The surface that this antibody Fv covers on its target, a putative quinol monooxygenase from Mangrovibacterium, is mostly helical and mixes charged and polar side chains with a few nonpolar ones.

Target sequence: MINVIATFAVLKEQTDCFLELAEELVNETVKEAGCIEYELIRDQDSRSVFIMVEKWESKEHLDSHSNSDHFRRIIPQISKLVEQEITVRVCNKVF

Starting Fv: VH: EVKLLESGPGLVQPSQTLSLTCTVSGFSLTTYGVSWVRQPPGKGLEWIAAIWTDDEKEYNSALKSRLSINRDTSKSQVFLKMNSLQTEDTAIYFCTRSGFFSGLDYWGPGTMVTVSS VL: DIQMTQSPPSLSASLGDKVTITCQASQDIFRFLAWYQQKPGKAPRQLIRYFGFPSLGTPSRFSGSGSGRDFSFSISNVASEDIASYYCLQGGGPSTFGAGTKLEIK

Predicted starting complex, target first:
Amino acid sequence: MINVIATFAVLKEQTDCFLELAEELVNETVKEAGCIEYELIRDQDSRSVFIMVEKWESKEHLDSHSNSDHFRRIIPQISKLVEQEITVRVCNKVF
Amino acid sequence: EVKLLESGPGLVQPSQTLSLTCTVSGFSLTTYGVSWVRQPPGKGLEWIAAIWTDDEKEYNSALKSRLSINRDTSKSQVFLKMNSLQTEDTAIYFCTRSGFFSGLDYWGPGTMVTVSS
Amino acid sequence: DIQMTQSPPSLSASLGDKVTITCQASQDIFRFLAWYQQKPGKAPRQLIRYFGFPSLGTPSRFSGSGSGRDFSFSISNVASEDIASYYCLQGGGPSTFGAGTKLEIK
């Protein structure tokens, strides 16, 4: 069981473009084997900040995700819409 | 331990079809892709094709009309076919593991293919 | 197709020198670039992945940097075992190698 938090600090003028790409990414990712959770949430106060909350059955499923067509196609496009590097934290559940 | 091993005919005649097999171990084809790279004698590296974890395929555009890449995930094998061979297709052919972030991180030893009459 | 312009095509260096090899992509590839070393008669070895991350076992004297279209690879404190050809690879599909740089020690 792998928990992942990915944070996107999106350029203010690019949030609509980001959301269109992120929606496609979510729609394809939830079809993947081993995808338990894959949800985009938005910071209530910093409206251009978005967080992908993910849960995967295994490290192998997470690796398969990063090597998928939709990931390889969509992530480079999203990377051009953020004001700073996408932060990713791969975590284990504590409690 | 990640390993890749190429196998193929060695000597082939012009106009024939090349068939190469890459047998992998230490990883699943559902987790990482595989690419084929060739190197003519005394020349540089040329990427020619890849097959990814969801069966998506990519080809070098100059060669695409002659290439076919396929896989059998249950046998941990990737297959490359190249039609209409010419002497210019003489090269060492390598298969290599492909990851989006990891690049081409593990390589087979290569197999020499000579196209000659 | 994305073209990769690698320079120089050859280098001659003294032991202990710092050398730099560059690759320029014909379009923006963000950070999807890797560097490979190939010694005569052997398969290539990945030294740097994802623009600047060292691969497992890469000596610290090897480094990569860049983003967008312009990328650099440097060898500090060149040693005799660094005699090899070096290639960049852009990781967008379809991938493309640079033409290579042959390093010799004088």

All structures and outcomes here are computed, so statements about binding describe the quality of a predicted interface, untested by experiment. Numbering is sequential along each chain rather than by an antibody scheme. Binder residues are marked heavy or light, and unmarked residues belong to the target.

At the start, the heavy CDR loops surround N67 and reach from D63 to P76, while light CDR-L1 meets P76, S79 and E85.

## Trial 1

The first change is heavy E58F + light F30T + light F32Y. Heavy E58, in CDR-H2, forms a salt bridge with R72, while light F30 and light F32, in CDR-L1, rest on S79 and P76, respectively. The combination is predicted to be damaging. The new aromatic rings only graze R72 and P76, and light T30 makes no lasting contact. Heavy E56 takes over the salt bridge, but packing on D69 and a hydrogen bond to S64 disappear. These scattered losses probably add up, though no single substitution can be blamed.

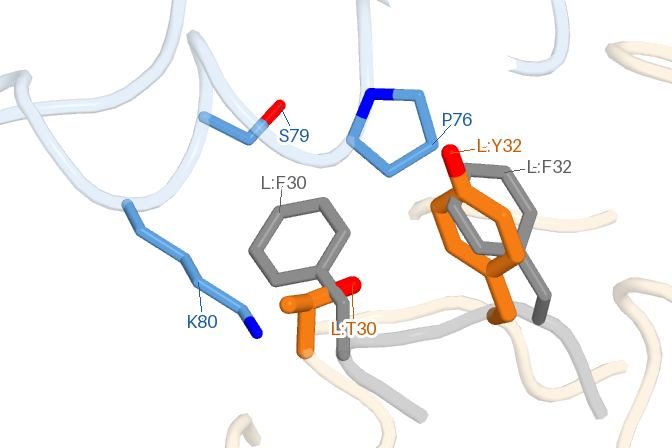
Light F32Y + light F30T near P76, S79 and K80, with old side chains in gray, new ones in orange and target residues in blue. Each close-up shows one of several predicted models, with close polar atoms joined by dashes; the text follows the consensus of the predictions, so the two can differ.

## Trial 2

Light G92Y adds a ring in CDR-L3, where glycine has no stable contact with the target. It is predicted to be tolerated, with no clear gain, and is not kept. The tyrosine lies against P76 and light F30 reaches K80, but light F32 loses P76. One ring may simply be standing in for another on the proline.

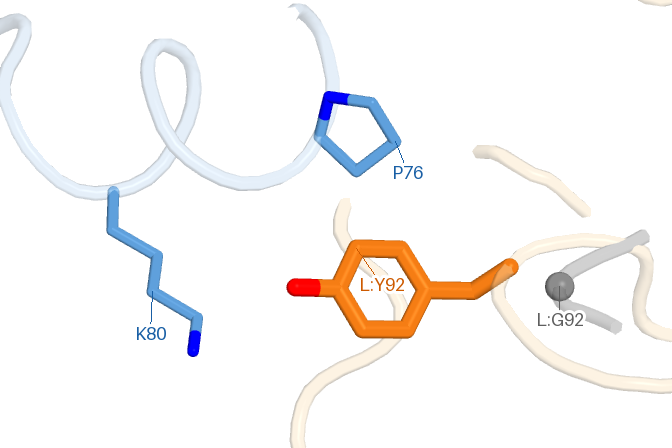
Light G92Y near P76 and K80, with the old binder laid onto the new pose.

## Trial 3

Heavy F100V shrinks a CDR-H3 residue whose ring lies against F71, R72 and P76 and whose backbone hydrogen-bonds to N67. The variant is predicted to bind much more weakly. No reliable bound arrangement emerges, suggesting that valine, although nonpolar, is too short to fill the space among these residues.

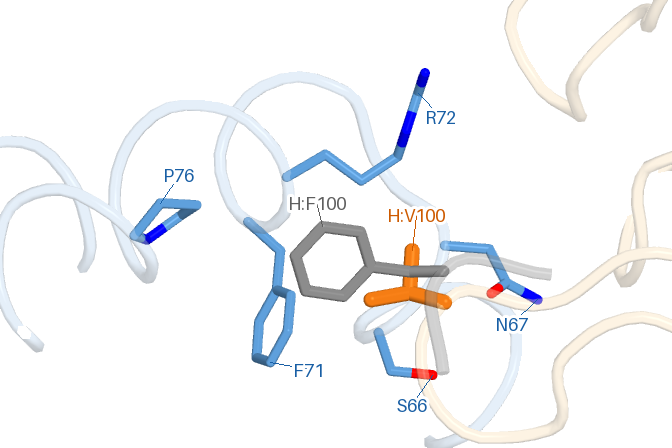
Heavy F100V among S66, N67, F71, R72 and P76.

## Trial 4

In CDR-H1, heavy T31V replaces a threonine that touches D63 and bonds to N67 through its backbone. Predicted binding is essentially unchanged, and threonine stays. Valine preserves both contacts and also touches E60. Its similar shape probably suffices, since a backbone bond needs no side-chain hydroxyl.

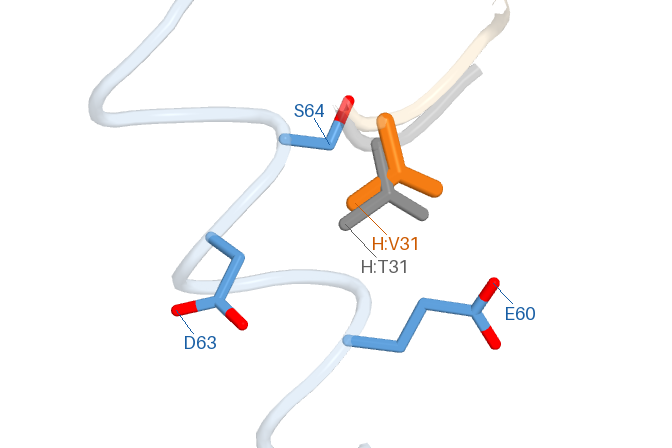
Heavy T31V beside E60, D63 and S64.

## Trial 5

Heavy T31Y + heavy T53Q + heavy D54H alters CDR-H1 and CDR-H2. Heavy T31 contacts D63 and N67, heavy T53 hydrogen-bonds to the backbone of N67, and heavy D54 sits against D69 and bonds to its backbone despite their shared charge. The change is predicted to be severely damaging. The variant cannot be placed on the target with confidence. Larger side chains may disrupt the close approach that these hydrogen bonds require, but their effects cannot be separated.

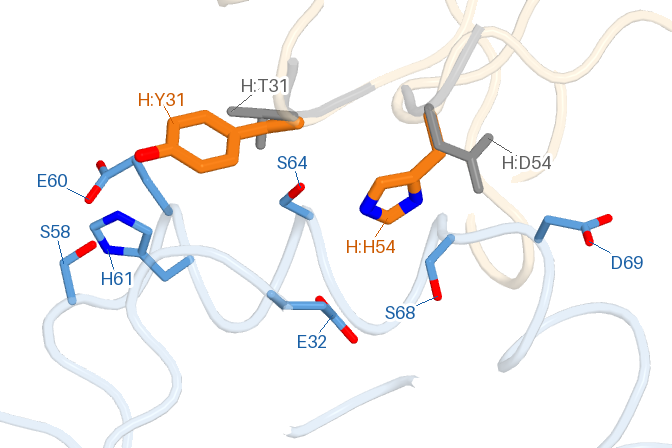
Heavy T31Y + heavy D54H near E60, H61, S64, S68 and D69, with the variant laid onto the earlier design's pose.

## Trial 6

Next comes heavy T31Y + heavy F101R + light R31N. Heavy T31 meets D63 and N67, heavy F101 in CDR-H3 covers S66 and F71, and light R31 in CDR-L1 forms a salt bridge with E85. Far weaker binding is predicted. Heavy Y31 keeps the N67 bond but shifts to S64, heavy R101 retains only F71, and light N31 offers E85 a neutral hydrogen bond. Heavy E56 also leaves D69, and light F32 leaves P76. Placing a charge against F71 and giving up the salt bridge are both plausible costs.

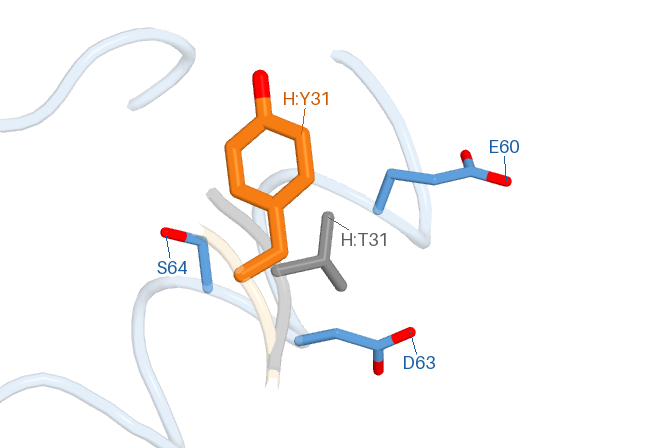
Heavy T31Y near E60, D63 and S64.

## Trial 7

This trial makes heavy Y32F + heavy S98R + light F32L. Heavy Y32 in CDR-H1 brushes D63 and N67, heavy S98 in CDR-H3 just reaches N67, and light F32 rests on P76. The set is predicted to be strongly damaging. With no dependable model of the complex, the new contacts are unknown. One possibility is that arginine finds too little room at the base of CDR-H3.

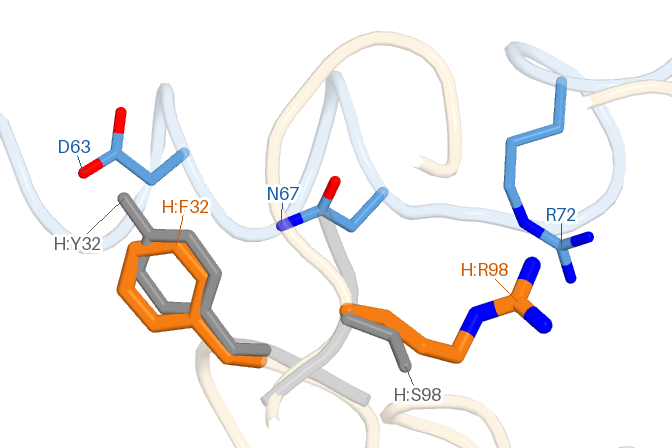
Heavy Y32F + heavy S98R near D63, N67 and R72, with the variant laid onto the earlier design's pose.

## Trial 8

Heavy E56W replaces a CDR-H2 glutamate that lies against the similarly charged D69. This variant is predicted to bind more weakly. Tryptophan makes only glancing contact with D69 and R72. Removing the repulsion is apparently not enough when the bulky replacement forms no useful interaction of its own.

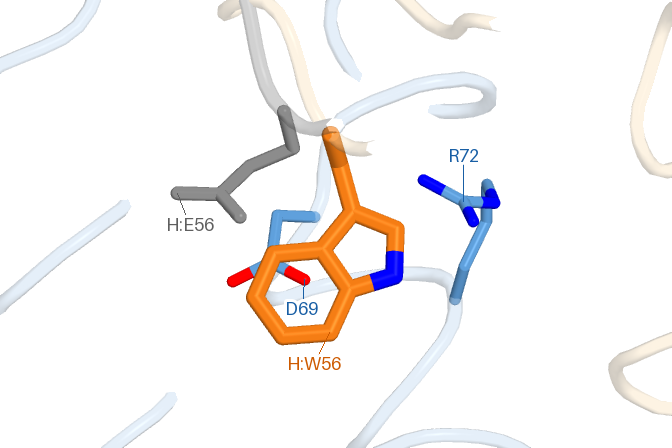
Heavy E56W beside D69 and R72.

## Trial 9

Heavy D54E + heavy G99S + light G92F is applied to the starting Fv, still the best design so far. Heavy D54 touches D69 and bonds to its backbone, heavy G99 in CDR-H3 grazes N67, and light G92 has no steady partner. The variant is predicted to bind much more tightly and becomes the best design so far.

Heavy E54 keeps the D69 contacts, including the nearby like charge, and extends to S68, while heavy S99 still only grazes N67. Light F92 covers P76 and K80, and light F30 gains K80 as light F32 loses P76. The longer acid may fit better, and replacing glycines may stiffen the loops. A similar ring at light 92 gives no gain alone in trial 2, which hints that the heavy changes contribute, although none is isolated.

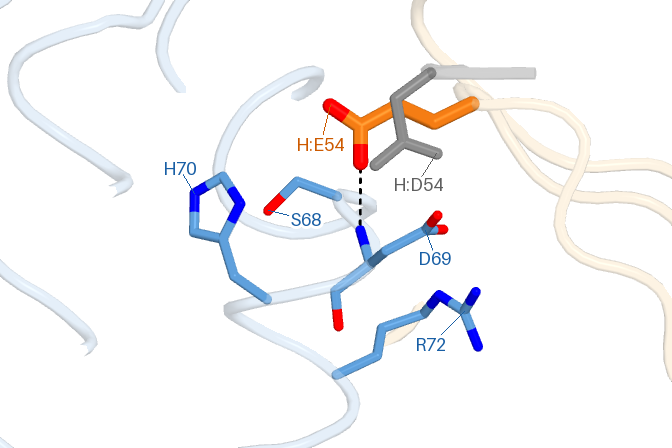
Heavy D54E near S68, D69, H70 and R72.

## Trial 10

Heavy T30E + heavy F100L changes a CDR-H1 threonine whose backbone bonds to S64, along with the phenylalanine that bonds to N67 and now contacts F71, R72, I75 and P76. The pair is predicted to be highly damaging, and no trustworthy placement results. Together with trial 3, this suggests that aliphatic side chains cannot replace the broad ring at heavy 100, though the added acid may also hurt.

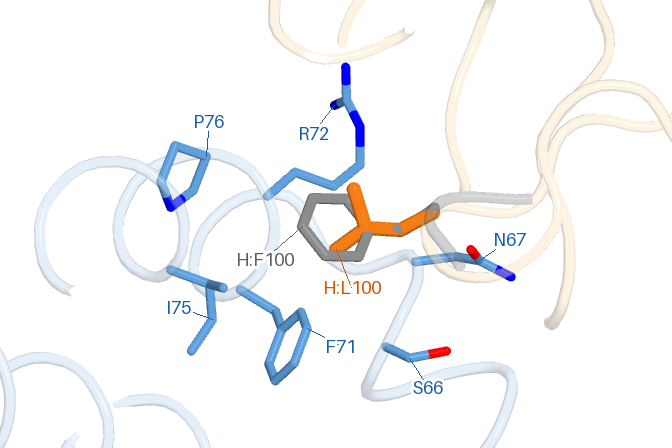
Heavy F100L among S66, N67, F71, R72, I75 and P76.

## Trial 11

Heavy E56S replaces the glutamate that presses its negative charge close to D69. The change is predicted to be advantageous and is carried forward. Serine hydrogen-bonds to D69, while light F92 loses its contact with K80. Like tryptophan, serine removes the repulsion, but its small hydroxyl can also donate a bond to the aspartate, which probably explains their different outcomes.

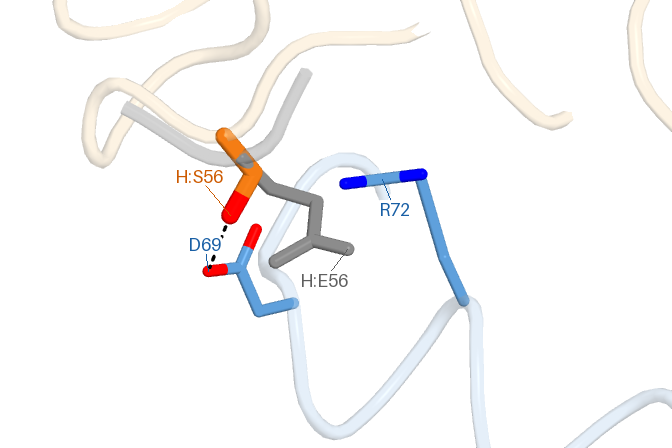
Heavy E56S beside D69 and R72.

## Trial 12

Light F92Y adds a hydroxyl to the ring resting on P76. The prediction is about level with the best design so far, so phenylalanine remains. Tyrosine keeps the proline contact, and elsewhere heavy T31 picks up S64. The hydroxyl appears to add nothing to what the ring already supplies.

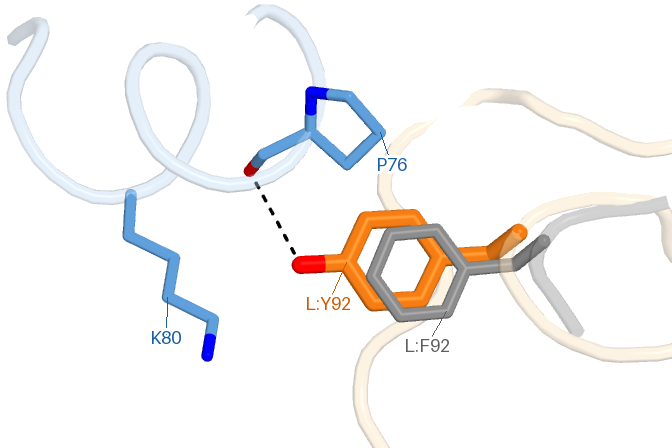
Light F92Y near P76 and K80.

## Trial 13

Heavy T53I + heavy F101L replaces the threonine bonded to the N67 backbone and the ring covering S66 and F71. Tighter binding is predicted, and both substitutions join the best design so far. Heavy I53 gives up the hydrogen bond but fits against S64, N67 and S68, while heavy L101 keeps the partners of the old ring. Broader packing at heavy 53 could explain the gain, but so could a better fit of leucine at heavy 101.

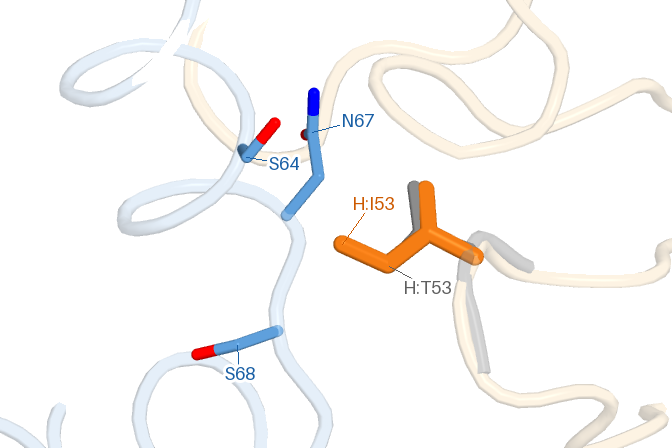
Heavy T53I beside S64, N67 and S68.

## Trial 14

The change is heavy T31Y + heavy L101W + light F92R. Heavy T31 now hydrogen-bonds to E60 as well as N67 and touches E60 and D63, heavy L101 meets S66 and F71, and light F92 lies on P76. The result is predicted to bind more weakly. Heavy Y31 loses the E60 hydrogen bond and the D63 contact, whereas heavy W101 keeps the same partners. Light R92 still reaches P76 but brings positive charge near K80, which light F30 no longer touches. The lost contacts and the repulsion may both contribute.

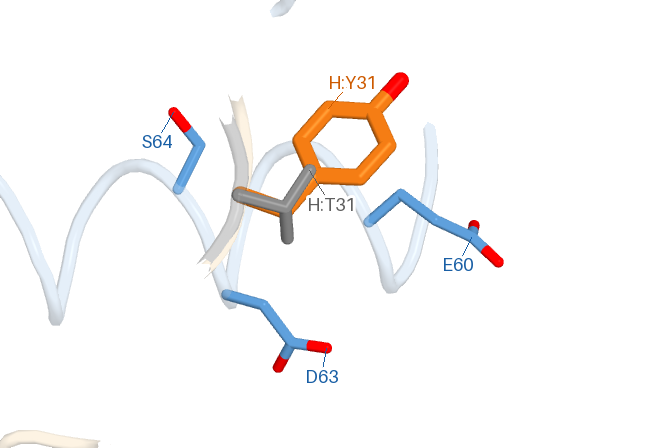
Heavy T31Y beside E60, D63 and S64.

## Trial 15

Heavy E58L + light F30Y alters the salt-bridge partner of R72 and the ring lying on S79 and K80. The pair is predicted to be tolerated without benefit and is not adopted. Heavy L58 scarcely reaches R72. Light Y30 contacts S79, E85 and I86 and hydrogen-bonds to the I86 backbone. A gain on the light chain may offset the lost salt bridge, or both effects may be small.

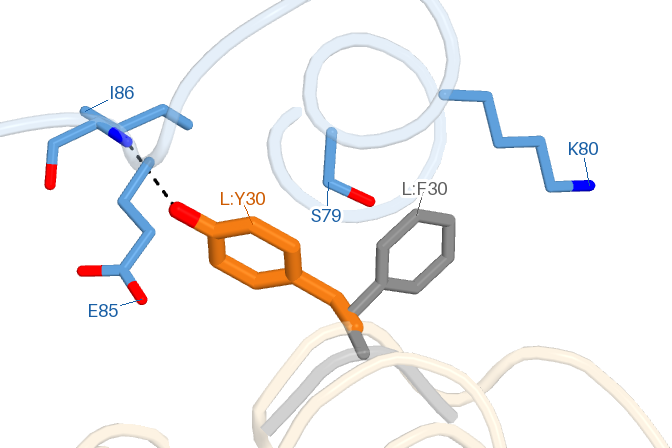
Light F30Y near S79, K80, E85 and I86.

## Trial 16

In heavy T30S + heavy W52E, the outgoing threonine bonds to S64 through its backbone, and the CDR-H2 tryptophan lies against N67 and R72. This change is predicted to be damaging. Heavy S30 preserves the backbone bond, while heavy E52 touches only R72 and forms no salt bridge with it. Loss of the broad indole surface is the likelier cause, although it is not tested alone.

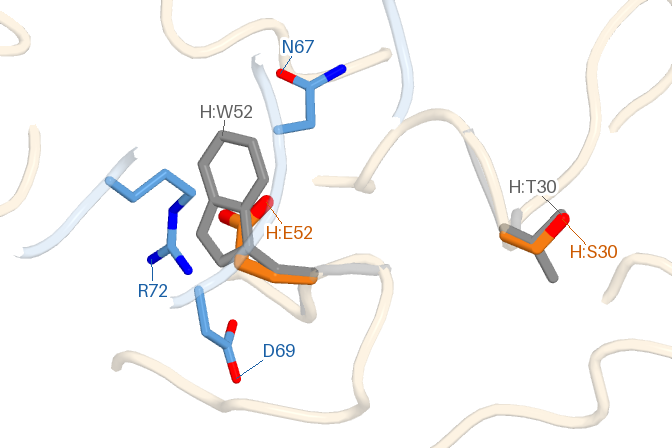
Heavy W52E + heavy T30S near N67, D69 and R72.

## Trial 17

Light F92L exchanges the ring on P76 for a branched aliphatic side chain. The effect is predicted to be neutral, and the change is not retained. Leucine also rests on P76, suggesting that this contact needs nonpolar surface rather than aromaticity.

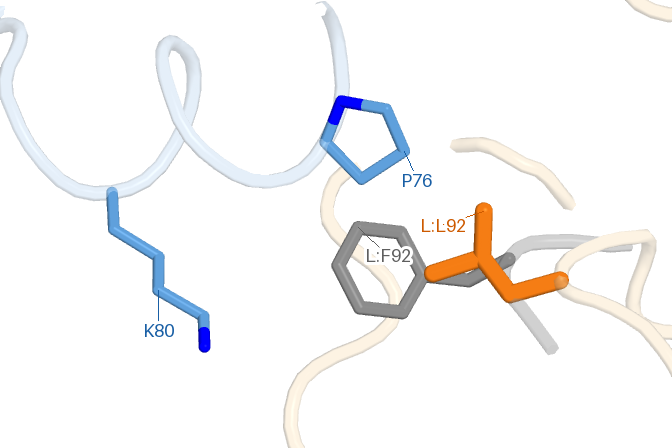
Light F92L near P76 and K80.

## Trial 18

Heavy I53V shortens the side chain that fits against S64, N67 and S68. It is predicted to be tolerated, with no advantage, so isoleucine stays. Valine retains only N67, which suggests that the contacts with the serines contribute little.

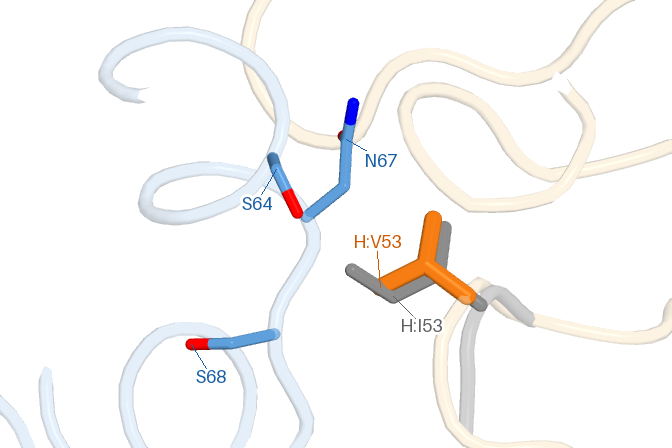
Heavy I53V beside S64, N67 and S68.

## The resulting design

The best design overall comes from trial 13 and carries heavy T53I + heavy D54E + heavy E56S + heavy G99S + heavy F101L + light G92F. Its interface is modelled with confidence, and it is predicted to bind much more tightly than the starting Fv.

Final Fv: VH: EVKLLESGPGLVQPSQTLSLTCTVSGFSLTTYGVSWVRQPPGKGLEWIAAIWIEDSKEYNSALKSRLSINRDTSKSQVFLKMNSLQTEDTAIYFCTRSSFLSGLDYWGPGTMVTVSS VL: DIQMTQSPPSLSASLGDKVTITCQASQDIFRFLAWYQQKPGKAPRQLIRYFGFPSLGTPSRFSGSGSGRDFSFSISNVASEDIASYYCLQGFGPSTFGAGTKLEIK

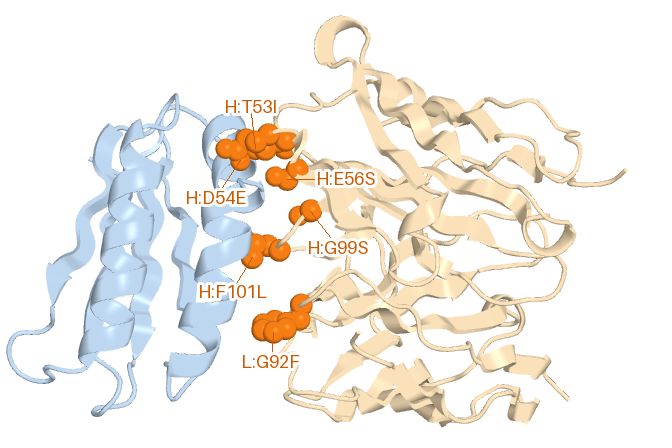
The whole final complex, with the target in pale blue, the binder in pale orange and side chains that differ from the start as orange spheres.

The predictions favor an aromatic center, with phenylalanine at heavy 100 against F71, R72, I75 and P76 and, less certainly, tryptophan at heavy 52 against N67 and R72. Around it, the backbones of heavy 31 and heavy 100 bond to N67, and that of heavy 30 bonds to S64. Compact branched residues suit heavy 31 (threonine or valine) and heavy 53 (isoleucine or valine). Facing D69, heavy 56 does best with a small hydrogen-bond donor such as serine.

Heavy E54, heavy S99 and heavy L101 are favored only as parts of combined changes, as is a side chain over P76 at light 92, where phenylalanine, tyrosine and leucine serve about equally. At the edges, the favored design keeps a ring at light 30 and salt bridges from heavy E58 to R72 and from light R31 to E85, though none is shown to be essential.

The predictions argue most directly against shrinking heavy 100 or placing an acid or tryptophan at heavy 56. On the weaker evidence of combined changes, they also disfavor tyrosine at heavy 31, glutamate at heavy 52, and arginine at heavy 98, heavy 101 or light 92.